# Minibinder mutations at the interface with a platypus C-type lectin

The target is C-type lectin domain family 2 member L-like isoform X1, from Ornithorhynchus anatinus.

Target sequence: MQQPSESRGEKGWGKGIAGLRARCPTCPSEPCPSDAWQYHHRKCYFLSEDQGEWTEGQQSCSSQGASLAVIEDERELATLRKLMFKKECWIGLRKNERYFFWVNGTKLDSKRFQVSDHADCAYITPSTVSTSSCEMRRNWICSCRPFHSSKPIL

Starting binder sequence: MTAEELMRENERLIARIRDPENREAYRAGLQMLRKAYARAGSRGARERVRRRLAFARDVLLEELAQ

Predicted structure:
């Protein structure tokens, strides 16, 4: 091979090389699992097009290295409501005995995040965070951390 | 705005993000949206990607205002 193999059409040597030098070695190649996912503010989100039971939603998210969405504050909740576009979506919050726990193990802080306590599985509506039977079929939201993180397994 | 206009707008807004790692993550995210748009096989699918681009623009505007 005569020339350095800097992927050329037919010439453009300097152009291709200059572009390659601008590339950041530590930049993530793809921050989220696929092009169906939305990156926002250090998280990746996916809104399902299908409906399913709560556990089916969690299983689907897990197959992509994610989970049903864990919502950390009111700003994130407002963002997800915009992404939902009027749908009602399962989130990663479920009652275990007397308390609600996020799928990451964190207990729900009712002072920061209000949920109706009528059933076991939580979902977001355009105006509320509500609960229903975990066997109801709804869309779901997955979330995960961007892949550029090199932290150990969580 | 069209999807193409939103892609250009997103690109301009992302360039204003000061943190290099966050800026590059947003750039990679925009590239994923470009790929989704190119792969969309119907008018409805393209419209859904356009809405995602509009959402991304609105979020970037909010982030830059802080």
């Amino acid at each position: 091979m005569q020339q350095p193999s800097e992927s050329r059409g037919e010439k453009g040597w300097g152009k291709g090389i200059a572009g390659l030098r601008a590339r950041c070695p530590t930049c993530p190649s793809e921050p989220c699992p696929s092009d169906a996912w939305q990156y926002h503010h250090r998280k990746c989100y996916f809104l399902s097009e299908d409906q399913g039971e709560w556990t089916e939603g969690q299983q689907s998210c897990s197959s992509q290295g994610a989970s049903l969405a864990v919502i950390e504050d009111e700003r994130e909740l407002a963002t997800l409501r915009k992404l939902m576009f009027k749908k009602e979506c399962w989130i990663g919050l479920r009652k275990n005995e007397r308390y609600f726990f996020w799928v990451n193990g964190t207990k729900l802080d009712s002072k920061r995040f209000q949920v109706s306590d009528h059933a076991d599985c939580a979902y977001i509506t355009p105006s509320t965070v509500s609960t229903s039977s975990c066997e109801m079929r709804r869309n779901w939201i997955c979330s995960c951390r961007p892949f550029h993180s090199s932290k150990p397994i969580l | 705005m069209t999807a193409e206009e939103l892609m250009r707008e997103n690109e301009r807004l992302i360039a204003r993000i000061r943190d290099p790692e966050n800026r590059e993550a947003y750039r990679a995210g925009l590239q994923m949206l470009r790929k989704a748009y190119a792969r969309a096989g119907s008018r409805g699918a393209r419209e859904r990607v356009r809405r995602r681009l509009a959402f991304a623009r609105d979020v970037l505007l909010e982030e830059l205002a802080q």

All structures here are computed, not measured, and each mutation's effect comes from comparing predicted interfaces.

## Helix 2 and the charged flanks of the interface

E24I, in helix 2 of the binder, is expected to leave affinity about the same. Neither the glutamate nor the isoleucine keeps a steady contact with the target, which probably explains why trading a charge for a hydrophobic group matters so little. The starting design remains the parent sequence, the one on which each variant is built and against which it is compared.

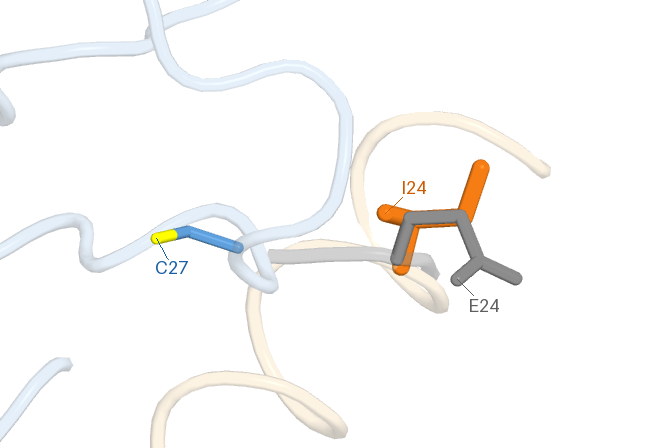
E24I near target C27, with the old side chain in gray, the new one in orange and the target in blue. Only one of the repeated predictions is pictured each time, with dashes for its possible hydrogen bonds; the discussion ignores those that don't recur across predictions.

The triple mutation G29L+A36H+R48K is expected to reduce affinity. In the parent sequence, G29 just reaches target P31 and Y39, A36 rests against target D35, and R48 on helix 3 forms a salt bridge with target E49. The variant cannot be placed reliably on the target. Larger side chains at 29 and 36 may crowd helix 2 away, but no single mutation can be blamed.

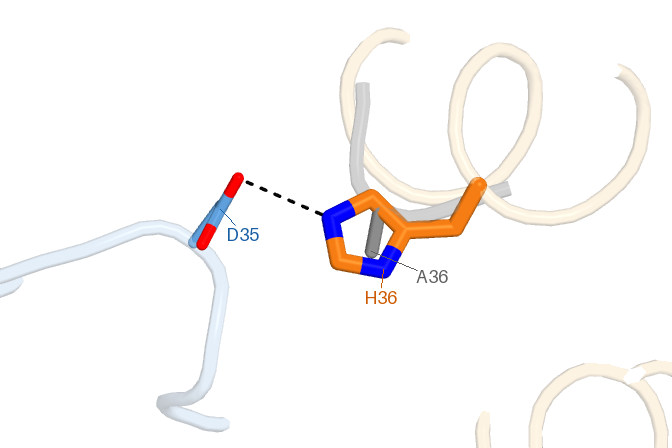
A36H beside target D35.

With E62R, on helix 3, affinity is expected to fall. Binder E62 lies at the edge of contact with target R75 and K82, and the arginine variant has no well-defined binding mode. A likely cause is repulsion between the new positive charge and these basic neighbours.

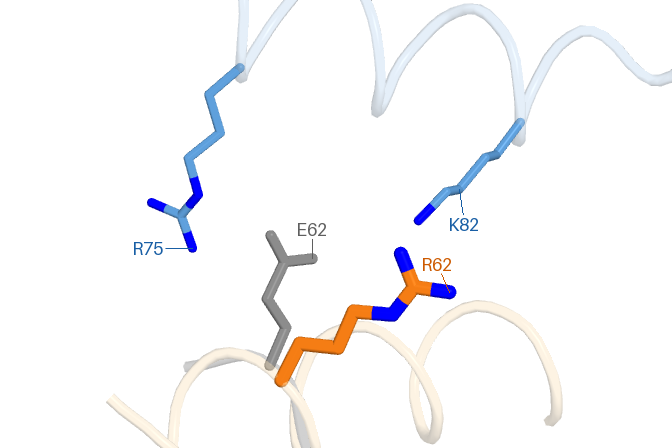
E62R with target R75 and K82, the variant overlaid on the parent's pose.

R39E, a charge reversal on helix 2, is expected to reduce affinity. Binder R39 forms a salt bridge with target D35, and without it the predicted complex becomes uncertain. Glutamate would set one carboxylate against another, presumably turning attraction into repulsion.

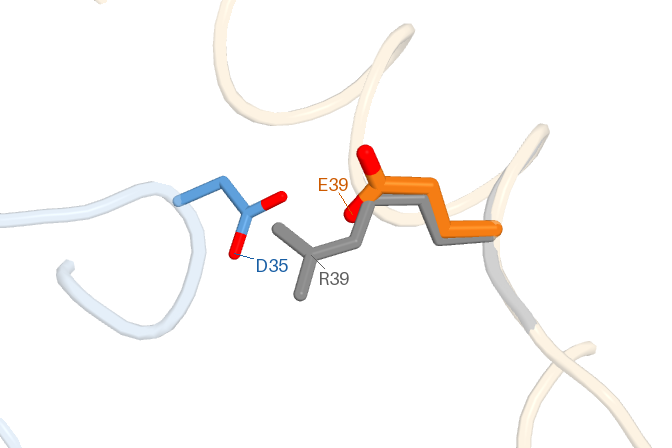
R39E with target D35, the variant overlaid on the parent's pose.

## The central contacts of helices 2 and 3

For Y26Q, little change in affinity is expected. Binder Y26 lies against target Y39 and hydrogen bonds to the backbone of target H41, whereas glutamine keeps only the Y39 contact. Elsewhere, binder F55 shifts from target Q38 to H40, and binder R51 leaves target F85. The hydrogen bond appears dispensable in this setting, but Y26 stays in the parent sequence.

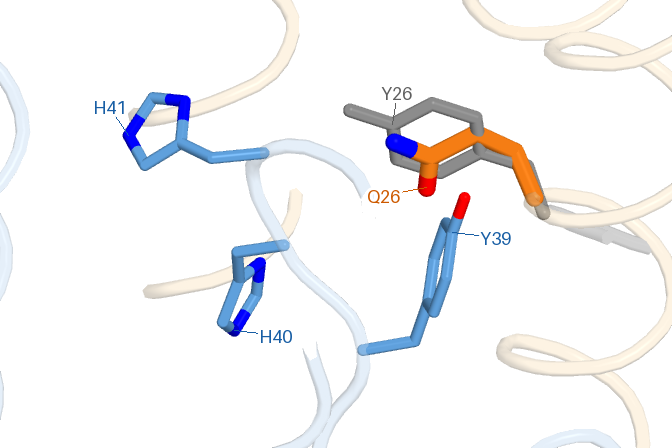
Y26Q alongside target Y39, H40 and H41.

Combining Y26I+L33H+F55S is expected to reduce affinity. The variant, whose position on the target is unresolved, lacks both the tyrosine at 26 and the ring that F55 sets against target Q38, T79, K82 and L83. It also puts a more polar residue at 33, where leucine only grazes target Q38. Lost nonpolar packing is a plausible cause, though the three effects cannot be separated.

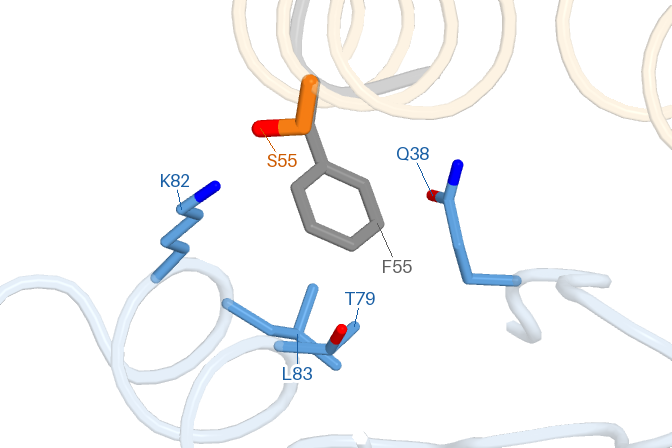
F55S among target Q38, T79, K82 and L83, the variant overlaid on the parent's pose.

M32E is expected to lower affinity. Binder M32, on helix 2, nestles against the target loop at P31, C32, S34 and D35, and no dependable complex emerges with glutamate. A flexible, uncharged side chain seems to suit this loop, while a carboxylate would have to shed water close to the acidic D35.

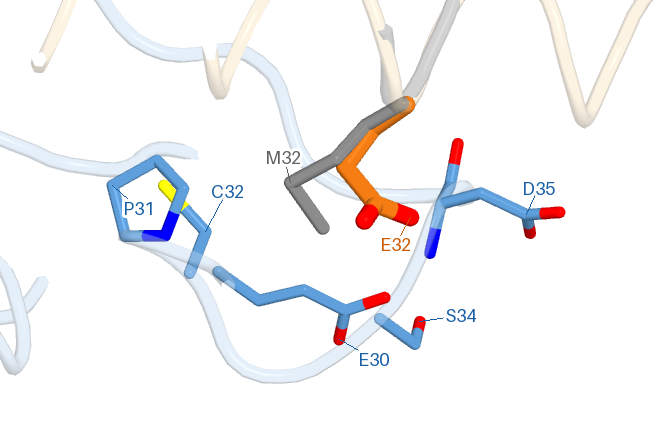
M32E with target E30, P31, C32, S34 and D35, the variant overlaid on the parent's pose.

## Helix 3 and the surface around target K82

V59M is expected to enhance affinity. Valine reaches only target H40, while methionine keeps that contact and extends to target T79 and K82. The longer, unbranched side chain probably helps by spanning the space between the target's strand and its helix. V59M enters the parent sequence.

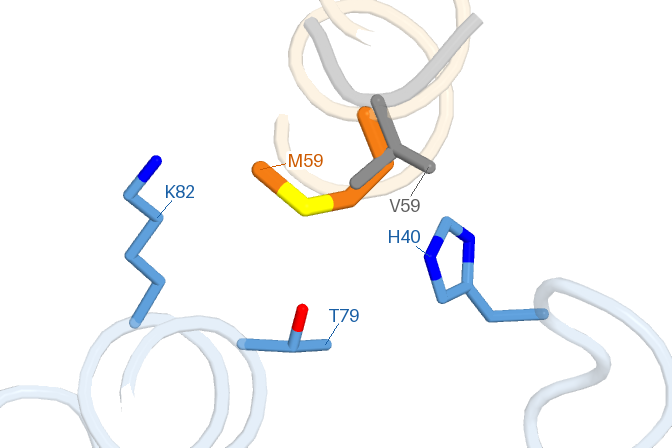
V59M with target H40, T79 and K82.

One helical turn away, F55L has no clear effect on expected affinity. Leucine holds on to target K82 and L83 but gives up Q38 and T79. Binder E63 gains a hydrogen bond to target H41, while binder R48 and M59 lose target E49 and K82, respectively. An aromatic ring appears unnecessary at 55, although the mutation is not carried forward.

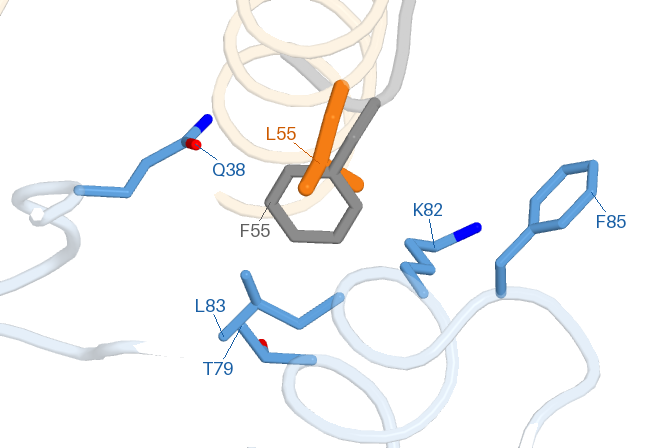
F55L among target Q38, T79, K82, L83 and F85.

Higher affinity is expected from L61E, also on helix 3. Neither residue touches the target consistently, so the contacts do not explain the gain. The parent sequence now includes both V59M and L61E.

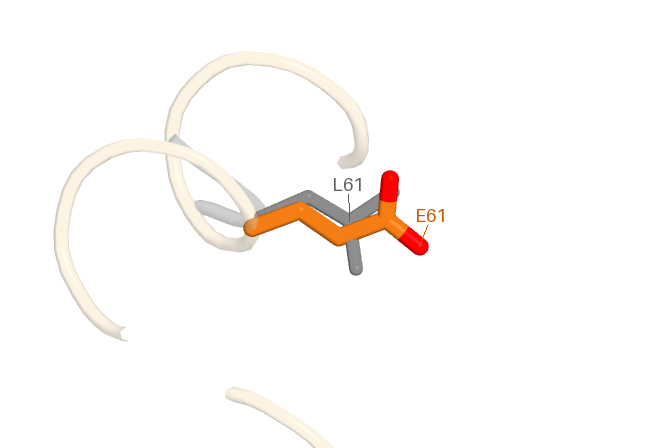
L61E, with no target residue close enough to be drawn.

The pair F55A+E62D is expected to enhance affinity and is carried forward. Alanine only skims target Q38, K82 and L83, and D62 preserves the salt bridge that E62 by now makes with target K82. New contacts join binder Y26 to target H40 and binder D58 to target K82, and binder R52 gains a backbone hydrogen bond to target Q38. Shorter side chains may let the helices settle closer, but neither mutation is tested alone.

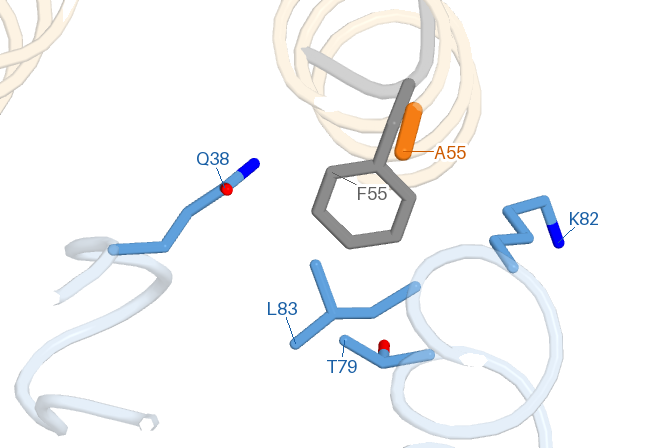
F55A with target Q38, T79, K82 and L83.

On this parent sequence, A55L is expected to reduce affinity. Leucine makes fuller contact with target K82 and L83, yet binder D58 and M59 both lose K82, and the salt bridge from binder R48 to target E49 disappears. Added bulk at one position may thus cost its neighbours more than it contributes.

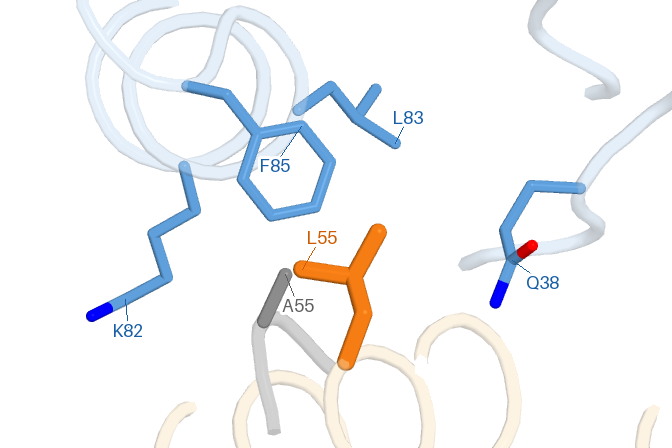
A55L with target Q38, K82, L83 and F85.

N22D+A55L+D58E is expected to enhance affinity. On helix 2, N22 hydrogen bonds to target Y39 and leans on target R42, whereas D22 forms a salt bridge with R42. E58 adds a salt bridge to the existing contact with target K82, and binder E63 pairs with target R75. L55 again meets target K82 and L83, and binder R48 and M59 again lose target E49 and K82. Since A55L alone is unfavourable, the gain probably comes from one or both acidic mutations. All three join the parent sequence.

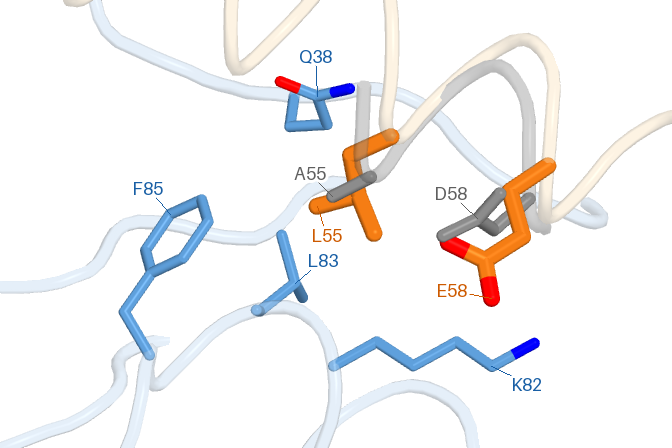
A55L+D58E with target Q38, K82, L83 and F85.

## Along the target strand from Q38 to H40

A large reduction in affinity is expected for A56S+M59P+E63N. Position 56 stays marginal to the interface, and P59 still meets target H40 and T79, now with K82 as well. N63 loses the hydrogen bond to target H41 and the salt bridge to target R75. Helix 2 changes too: binder K35 loses target E30, and binder D19 replaces D22 as the partner of target R42. Proline may distort helix 3, but its effect cannot be separated from the lost charge at 63 or the serine at 56.

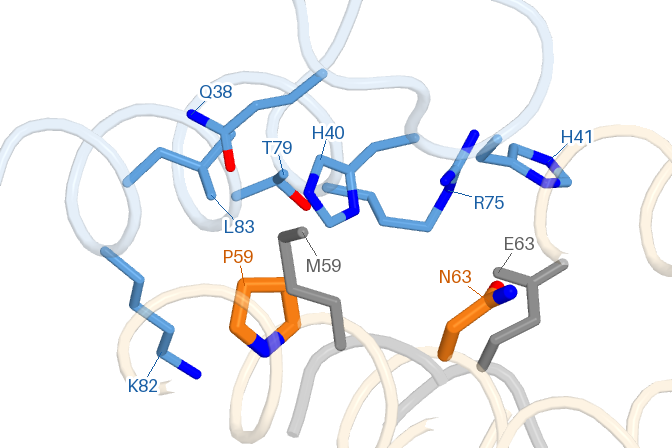
M59P+E63N with nearby target residues, including H40, H41, R75, T79 and K82.

A25K+M32N+R52Q is expected to reduce affinity sharply. Binder R52, on helix 3, hydrogen bonds to target Q38 and to the backbone of target D35 and W37, while glutamine retains only a backbone hydrogen bond to Q38. N32 hydrogen bonds to target E30 but surrenders most of methionine's packing along the loop. K25 adds target P31 and P146 to alanine's contact with Y39, while binder K35 and E58 lose their salt bridges. The weakened hold on the loop is a likely cause, though no mutation is isolated.

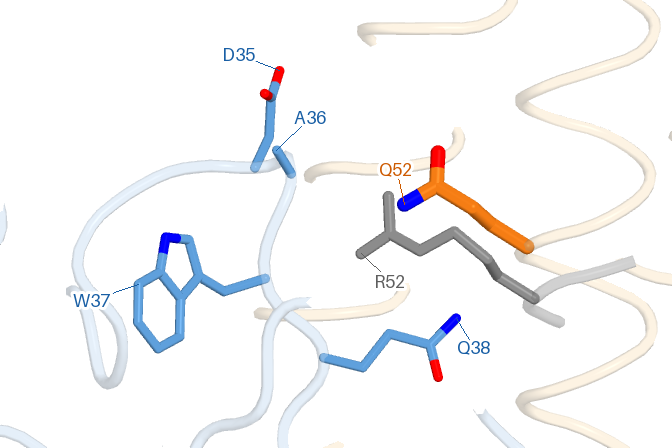
R52Q beside target D35, A36, W37 and Q38.

With A25E+Y37R+D62E, affinity is expected to rise. Where A25 simply touches target Y39, E25 hydrogen bonds to target Y39 and S149 and lies against Y39 and P146. Binder position 37 has no steady contact before or after, E62 maintains the salt bridge to target K82, and binder R51 loses target F85. E25 offers the most visible explanation, although the other mutations may contribute. This variant becomes the parent sequence.

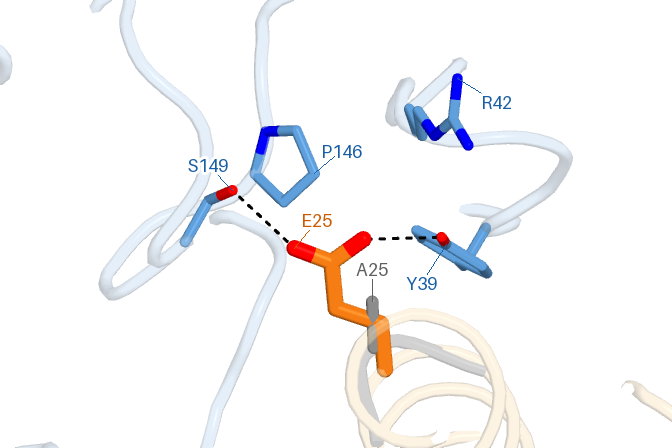
A25E among target Y39, R42, P146 and S149.

## The target loops and adjoining contacts

D19F+L55A+M59D is expected to reduce affinity greatly. In the parent sequence, the loop residue D19 forms a salt bridge with target K151, L55 sits against target K82 and L83, and M59 against target H40. The variant finds no reliable placement. Alanine at 55 is tolerated in an earlier parent sequence, so suspicion falls more on the lost charge at 19 or the new charge at packing position 59.

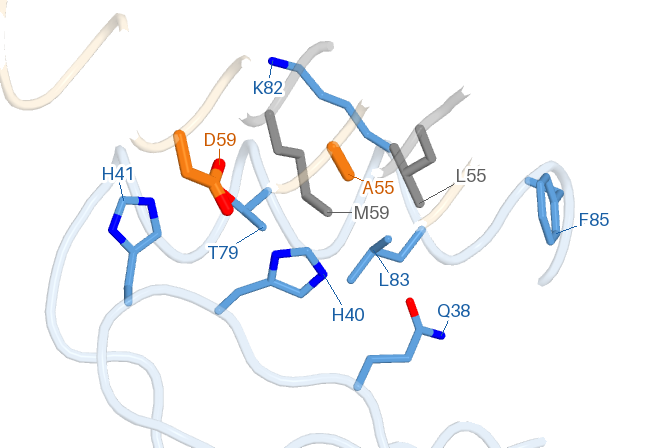
L55A+M59D with nearby target residues, including H40, T79, K82 and L83.

For K35L, on helix 2, a steep drop in affinity is expected. The lysine's salt bridge to target E30 is gone, and leucine only brushes target C27. Further away, binder D19 and E21 lose their salt bridges to target K151, and E21 its hydrogen bond to target S150. The lysine may therefore help maintain an arrangement on which distant contacts depend.

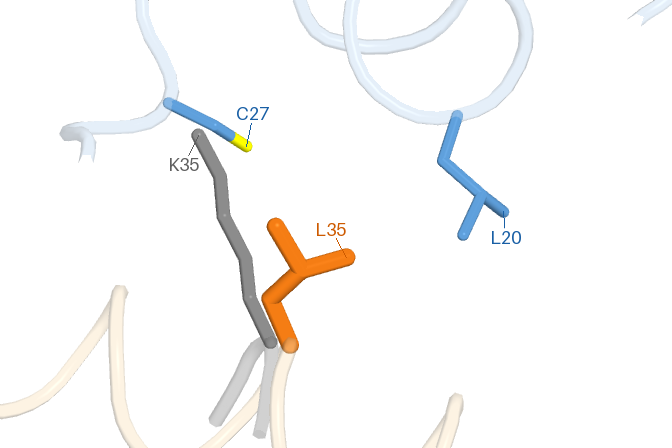
K35L with target L20 and C27, the parent binder overlaid on the variant's pose.

R52I is expected to reduce affinity severely. The arginine lies over target A36 and hydrogen bonds to target D35, W37 and Q38, and with isoleucine the binding mode becomes uncertain. A short, branched hydrocarbon cannot supply side-chain hydrogen bonds. Together with the variant containing R52Q, this suggests that the site favours both the reach and the hydrogen bond donors of arginine.

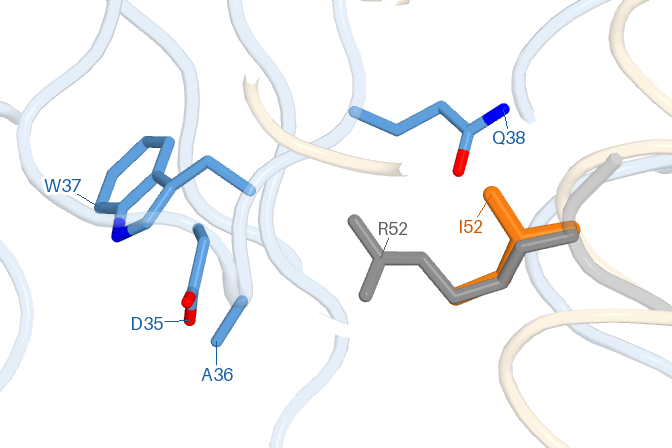
R52I with target D35, A36, W37 and Q38, the variant overlaid on the parent's pose.

## The interface as a whole

The best design is the parent sequence established by A25E+Y37R+D62E. Relative to the start it carries N22D+A25E+Y37R+F55L+D58E+V59M+L61E, with position 62 back at glutamate. Its interface is predicted with confidence, and its expected affinity is far higher than that of the starting design.

Final binder sequence: MTAEELMRENERLIARIRDPEDREEYRAGLQMLRKARARAGSRGARERVRRRLALAREMLEEELAQ

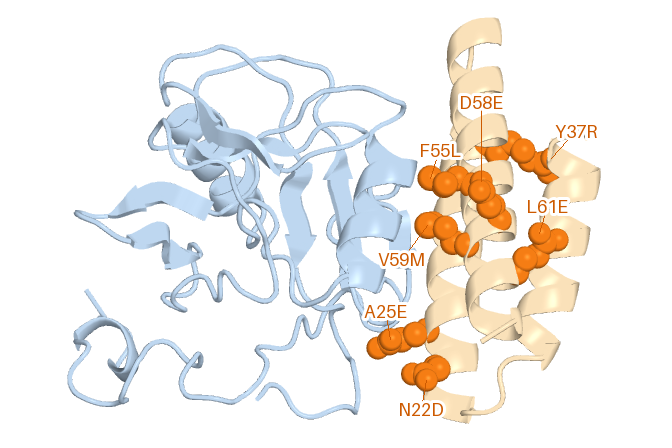
The final complex, with the target in pale blue, the binder in pale orange and side chains that differ from the start as orange spheres.

The predictions favour a binder that holds the target loop from E30 to W37. That calls for arginine at binder position 52 to hydrogen bond to the backbone, a flexible nonpolar residue such as methionine at 32, and positive charges at 35 and 39 opposite target E30 and D35. Single mutations support each of these choices, most strongly at 35 and 52.

Opposite the target's basic residues, the predictions favour acidic side chains: binder D19 and E21 for target K151, D22 for target R42, glutamate or aspartate at 62 for target K82, and E63 for target R75. Binder E25 adds hydrogen bonds to target Y39 and S149. Most of these assignments rest on modelled contacts and combined mutations, so they are less certain individually. For packing, methionine is preferred to valine at 59 against target H40, while position 26 accepts tyrosine or glutamine against target Y39. Position 55 accommodates phenylalanine, leucine or alanine, with the preference apparently depending on its neighbours.

The changes to avoid are charge reversals at binder positions 39 and 62, an acid at 32, and hydrophobic replacements for K35 or R52. Proline or aspartate at 59 and added bulk at 29 and 36 also look risky, although they appear only alongside other mutations.